Design review of a minibinder against a DUF2171 domain-containing protein

The starting design was a helical minibinder of 86 residues that rested its third and fourth helices against a DUF2171 domain-containing protein from Alphaproteobacteria.

Target sequence: MVDFAKIKKNAEIIGADGVHVGTVDQIEPHRIRLKKEGTAPRQNHYISVGLIADIENGTVRLSANADVAVTLED

Starting binder: SAFSAAERKQIKKIVKAFLKNRGNKNKAAKELKKYLPDFSTDEVLKIVNSFYKLARRKKGKGGRRALVAALIQILMAFIARRRAQQ

Predicted structure:
């Protein structure tokens, strides 16, 4: 049972395979905004809450492997 | 999100149908629309574009089984996203 209220800013996001995807910047009703990574200007990146499989000790685990999750980023 | 065994079987069928039609984006989208009649044309095109993007990233990495599994995850993610927005 996933309790989305447990998602906190700065939580790590990992794929189903345990590979790092990103870090939570902000939680929105239907999506999570990821912190920007790297030095180049970039648009905001989001992952749908529908992709969340579990929240494990503050870490957000997705139902898709990291390479799939990155492909689906908005 | 949880998918029943029946839903996962149908999703796998859709992904395999996409793979048979991957030579032409518009043909692949038309074929996918047959399986997802409730999705708009724009939504179907987004799914097809994501399928192609993933397939390009995985070119030369793993076999057909790994590609099918990744495409299944993409389709499941689009279905779950649509459900979360309703």
């Amino acid at each position: 049972m996933v309790d989305f209220a447990k998602i906190k800013k700065n939580a790590e996001i990992i794929g189903a395979d345990g590979v790092h995807v990103g870090t939570v910047d902000q939680i929105e009703p239907h999506r999570i905004r990821l912190k920007k990574e790297g030095t180049a200007p970039r648009q905001n990146h989001y992952i749908s809450v529908g992709l969340i499989a579990d929240i494990e000790n503050g870490t957000v685990r997705l139902s898709a492997n990291a390479d799939v999750a990155v492909t689906l980023e908005d | 999100s949880a998918f029943s065994a029946a839903e996962r079987k149908q999703i796998k069928k859709i992904v395999k149908a996409f793979l048979k039609n991957r030579g032409n984006k518009n043909k692949a989208a038309k074929e996918l629309k047959k399986y997802l009649p409730d999705f708009s044309t724009d939504e179907v095109l987004k799914i097809v574009n994501s399928f192609y993007k993933l397939a390009r990233r995985k070119k030369g990495k793993g076999g057909r089984r790994a590609l099918v599994a990744a495409l299944i995850q993409i389709l499941m993610a689009f279905i779950a996203r649509r459900r979360a927005q309703q």

From binder helix 3, K53 lay against target T71, L54 covered target V68 and T71, and K58 formed a salt bridge with target D67. From helix 4, Q73 met target A64 and V68 and hydrogen-bonded to the backbone of target N65. Binder I74 and F78 shared target L72, while R81 reached target S48. All structures and binding effects described here were computed, not measured.

1. F78→R + R81→E gave a predicted gain. On helix 4, R78 kept the contact with target L72 and added a salt bridge to target D74, while E81 stayed on target S48 despite the nearby negative charge of D74. Elsewhere, binder K46 paired with target D74, S50 hydrogen-bonded to the target T71 backbone, and A77 met target L51. These additions plausibly outweighed the repulsion, and the variant became the current lead.

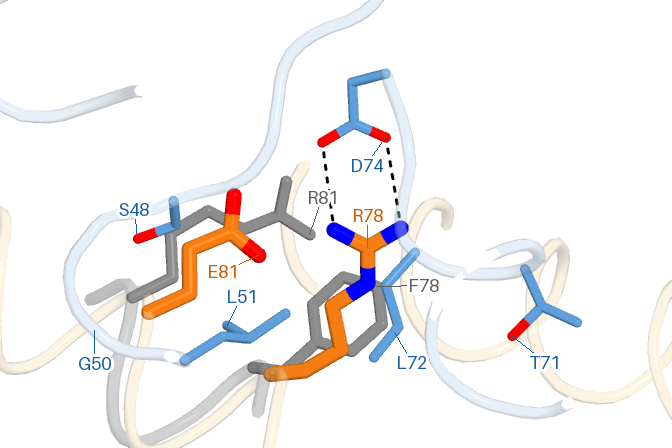
F78→R + R81→E, with old side chains in gray, new ones in orange and target residues, including S48, L72 and D74, in blue. Here and below, any dashes link polar atoms that lie close in one sampled model; the text goes by what most predictions agree on, which may be fewer bonds.

2. With R78→L + A80→R, predicted binding was much weaker, and no reliable bound arrangement emerged. Leucine could not reproduce the salt bridge to target D74, and arginine added bulk where alanine had only grazed target G50. Either might have been responsible.

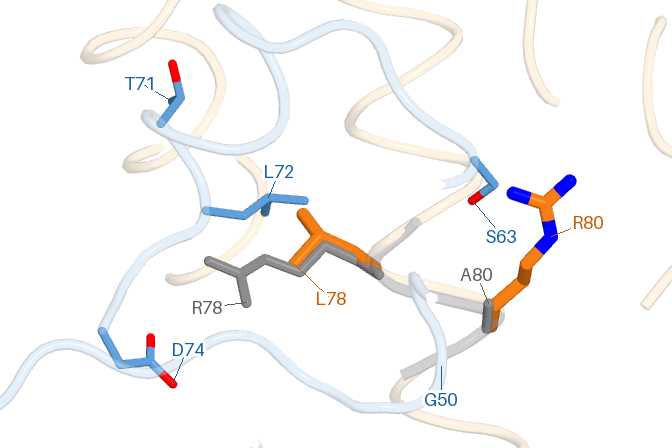
R78→L + A80→R beside target G50, S63, L72 and D74.

3. L54→A + E81→K produced a large predicted loss. The binder could not be placed with confidence. Alanine removed most of the helix 3 side chain that had rested on target T71, a possible cause, while lysine reversed the charge beside target S48 and D74.

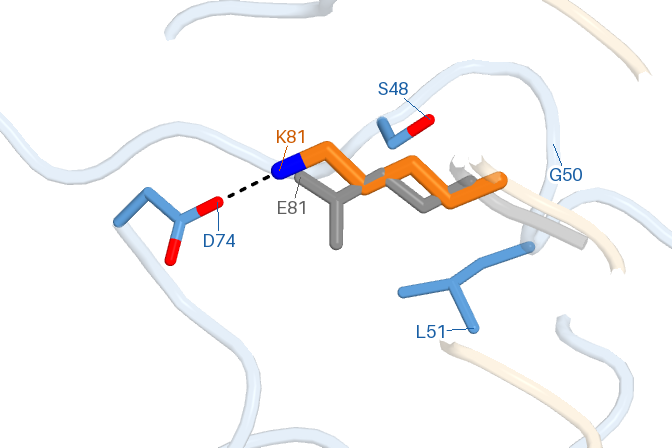
E81→K near target S48 and D74.

4. L54→F + M76→D was expected to help greatly. Where leucine had touched target T71, the phenylalanine lay against target D67 and V68, and binder I74 regained target L72. Position 76 had no lasting target contact before or after, so the broad aromatic ring seemed the likelier contributor, though it was not tested alone. Both substitutions passed into the current lead.

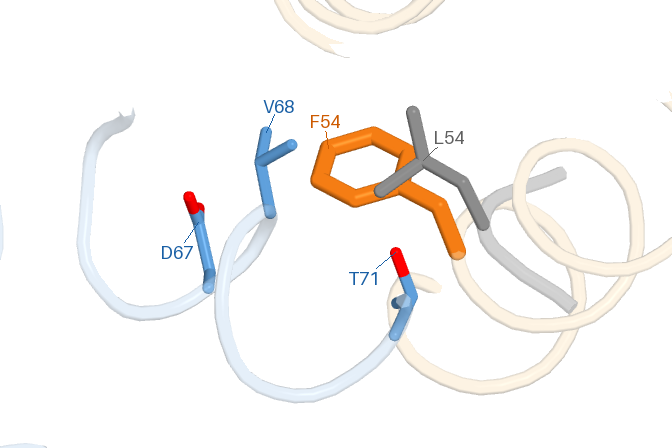
L54→F among target D67, V68 and T71.

5. A80→M + E81→R made predicted binding much weaker. R81 turned the repulsion with target D74 into a salt bridge, and binder K53 gained a hydrogen bond to the target V70 backbone. However, position 81 left target S48, A77 left target L51 and R78 left target L72, while M80 still only brushed target G50. The better charge pairing apparently did not repay the lost packing along helix 4.

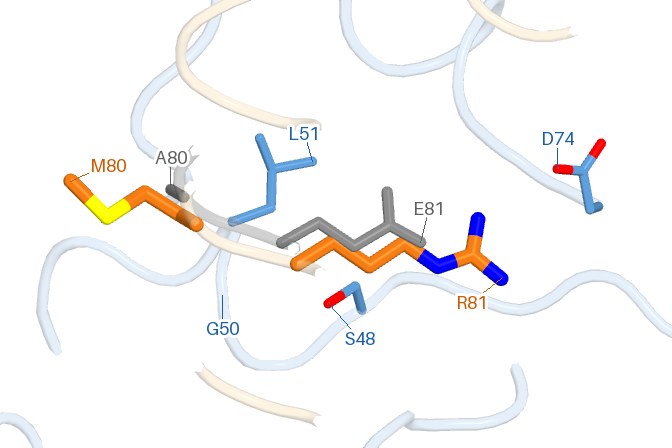
A80→M + E81→R with target S48, G50, L51 and D74.

6. S50→A + F54→L + A70→F + E81→D was expected to hurt badly, and it left the binding geometry uncertain. The set removed the serine hydroxyl beside target T71 and the ring on target D67 and V68, added bulk near V68, and shortened the acid at target S48. Their effects could not be separated.

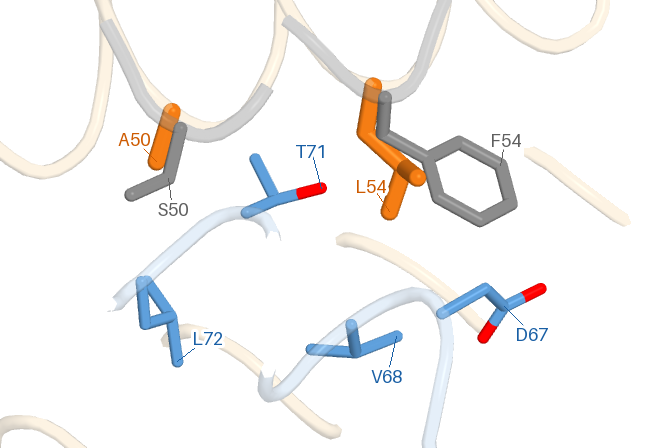
S50→A + F54→L beside target D67, V68 and T71.

7. Q73→M + R78→K brought a predicted loss. Methionine preserved the packing against target A64, N65 and V68 but lacked the amide that had bonded to the N65 backbone. Lysine, although still positive, lost the bridge to target D74 and scarcely reached target L72. Similar size or charge did not seem enough to replace these polar contacts.

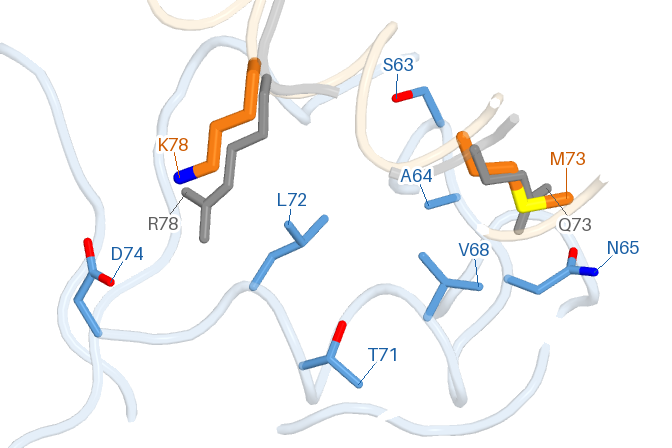
Q73→M + R78→K with target A64, N65, V68, L72 and D74.

8. For R57→M + A70→W, the predicted loss was large, with no dependable model of the complex. Both original residues had made only glancing contact, R57 with target V70 and T71 and A70 with target V68. Tryptophan may have needed more room than position 70 offered.

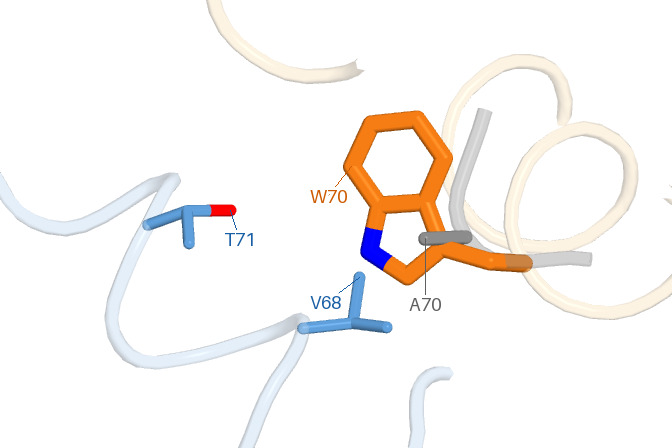
A70→W near target V68 and T71.

9. Predicted binding was weaker after K53→Y + A84→G. Tyrosine rested on target T71 as lysine had, adding no new partner. Glycine kept a faint contact with target H30 but not G50, and binder R78 slipped off target L72. The flexibility of glycine may have loosened the end of helix 4.

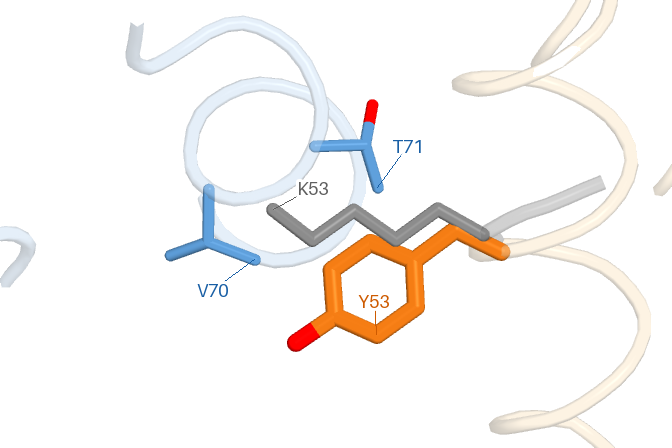
K53→Y beside target V70 and T71.

10. K53→R + F54→T + A77→Y + A84→L was expected to hurt considerably. Several contacts appeared, including hydrogen bonds from R53 and T54 to target T71 and from Y77 to target S48. Yet position 54 gave up target D67 and V68, R78 lost target L72, and E81 lost target S48. Hydrogen bonds at a surface compete with water, so the new ones may have been worth less than the packing they replaced.

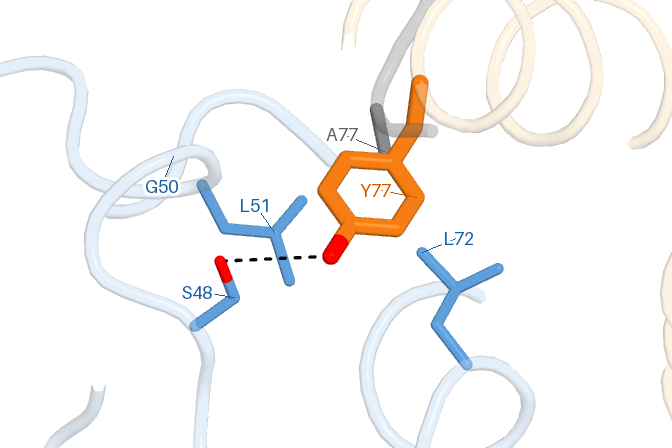
A77→Y among target S48, L51 and L72.

11. F54→V + R57→Q weakened predicted binding. The smaller valine touched target V68 and T71 but no longer D67, and Q57 remained peripheral. Although binder A80 settled against target G50, packing was lost between S50 and target T71, Q73 and target V68, and A77 and target L51, suggesting a poorer fit for both helices.

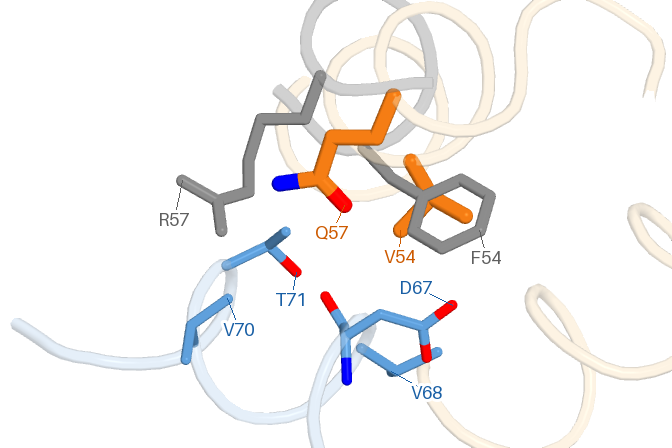
F54→V + R57→Q with target D67, V68, V70 and T71.

12. A large predicted loss followed S50→T + R57→I + Q73→E + R78→K, and the variant found no convincing position on the target. Glutamate could not donate the hydrogen bond that Q73 had made to the target N65 backbone, and lysine at 78 had already missed target D74 in step 7. Both were plausible contributors.

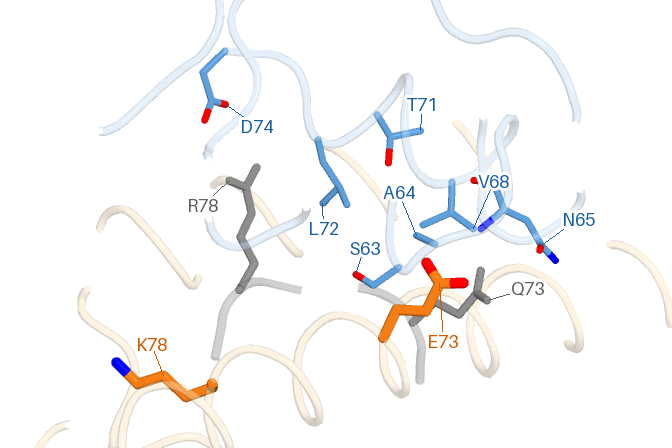
Q73→E + R78→K near target N65, V68, L72 and D74, with the variant superimposed on the earlier design's pose.

13. R57→W + A70→M left predicted binding far weaker. Methionine made a fuller contact with target V68 than alanine had, while tryptophan traded light contacts with target V70 and T71 for one with D67. These contacts did not explain the size of the drop.

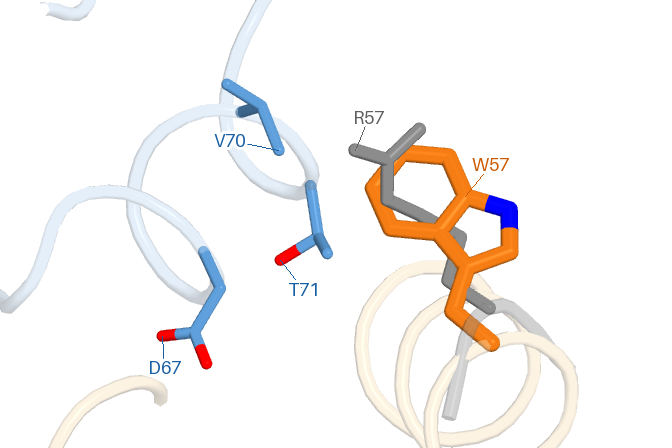
R57→W beside target D67, V70 and T71.

14. K53→S + F54→R + Q73→T + E81→T came with a large predicted loss and no trustworthy placement. Shorter side chains replaced those reaching target T71, N65 and S48, and a charged one replaced the ring on hydrophobic target V68. Both contact helices probably lost support.

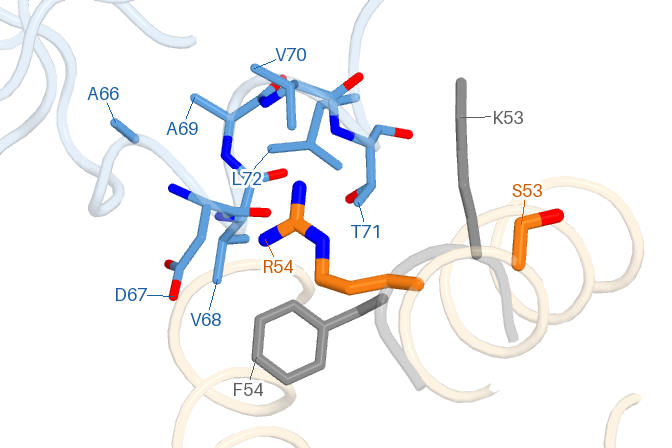
K53→S + F54→R near target D67, V68 and T71, with the variant overlaid on the earlier design's pose.

15. K46→R + K53→P + F54→L + E81→R was expected to hurt severely. The complex could not be modelled reliably. Proline, which lacks a backbone amide hydrogen, may have distorted helix 3 where it met target T71, and the substitutions at 54 and 81 had each appeared in an earlier predicted loss.

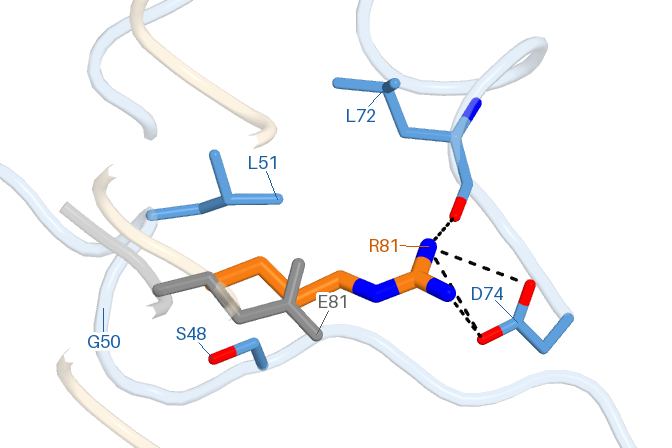
E81→R near target S48, L72 and D74.

16. With F54→V + Q73→E, predicted binding fell sharply. Valine again touched target V68 and T71. E73 kept target V68 and still hydrogen-bonded to N65, but no longer to its backbone; it also lost packing with target A64 and N65 and put a negative charge near target D67. The milder result for the same valine in step 11 suggested that the glutamate added to the damage.

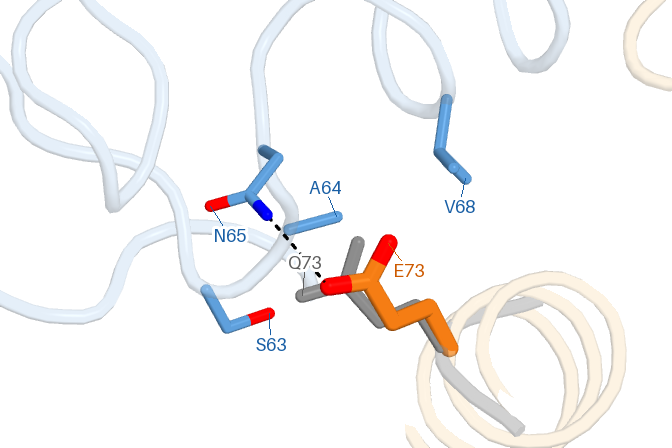
Q73→E among target S63, A64, N65 and V68.

17. A70→L + R78→L led to a large predicted loss, with the bound arrangement unresolved. The pair enlarged the side chain next to target V68 and removed a charged partner of target D74. Extra hydrophobic surface at these sites appeared to be a poor exchange.

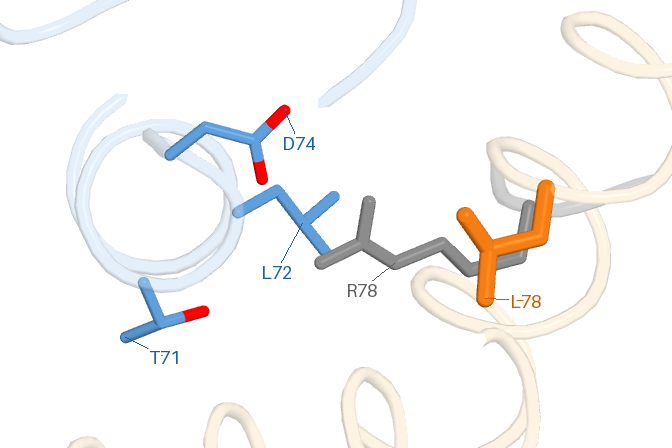
R78→L beside target T71, L72 and D74.

18. K30→N + L32→I + I47→V + A80→K made predicted binding stronger. Positions 30 and 32 on helix 2 and 47 on helix 3 had no persistent target contact in either form. K80 lightly touched target L51 and S63 as well as G50, while A77 lost target L51 and R78 lost target L72. The contacts offered no clear explanation, and all four substitutions entered the current lead.

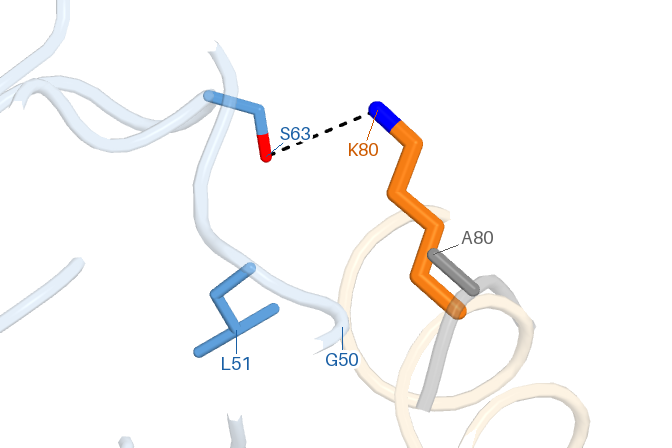
A80→K near target G50, L51 and S63.

19. S50→T + Q73→W + R78→Y + K80→N was expected to hurt greatly, and it yielded no credible docking. Bulky aromatics replaced the amide bonded to target N65 and the charge paired with target D74, which probably removed two polar anchors from helix 4.

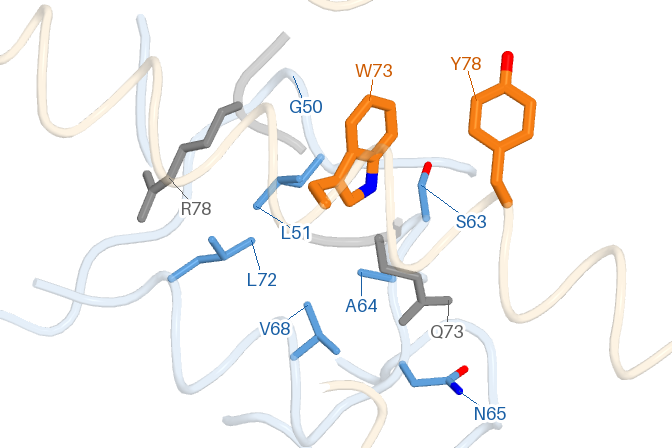
Q73→W + R78→Y with target A64, N65, V68 and L72.

The best design overall came from step 18 and carried K30→N + L32→I + I47→V + L54→F + M76→D + F78→R + A80→K + R81→E. Its interface was modelled with confidence, and its predicted binding was much stronger than that of the starting design.

Final binder: SAFSAAERKQIKKIVKAFLKNRGNKNKAANEIKKYLPDFSTDEVLKVVNSFYKFARRKKGKGGRRALVAALIQILDARIKERRAQQ

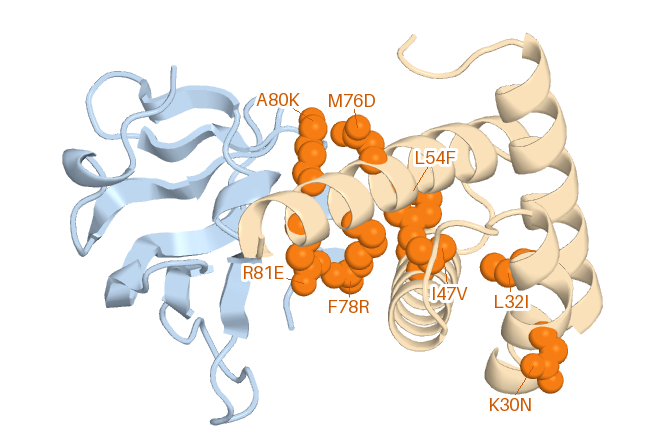
The final complex, with the target in pale blue, the binder in pale orange and side chains that differ from the start as orange spheres.

The predictions favored two binder helices covering the target from A64 to D74. On helix 3, they preferred phenylalanine at 54 against target D67 and V68, supported by S50 and K53 at target T71 and by a positive K58 at target D67. On helix 4, they favored a neutral amide at 73 for the target N65 backbone, nonpolar I74 and A77 on target L72, and arginine at 78 for target D74. Glutamate at 81 was retained against target S48 despite the neighboring acid, and the backbone of A84 hydrogen-bonded to target H30.

The predictions disfavored variants that enlarged binder A70, replaced F54, Q73, R78 or E81, or put proline in helix 3. Every variant replacing R57 also fared worse, light as its contacts were, whereas position 80 gave mixed results. Because substitutions always came in groups, these preferences remained inferences. Across the steps, an added salt bridge or hydrogen bond did not bring a predicted gain when established packing was lost along with it.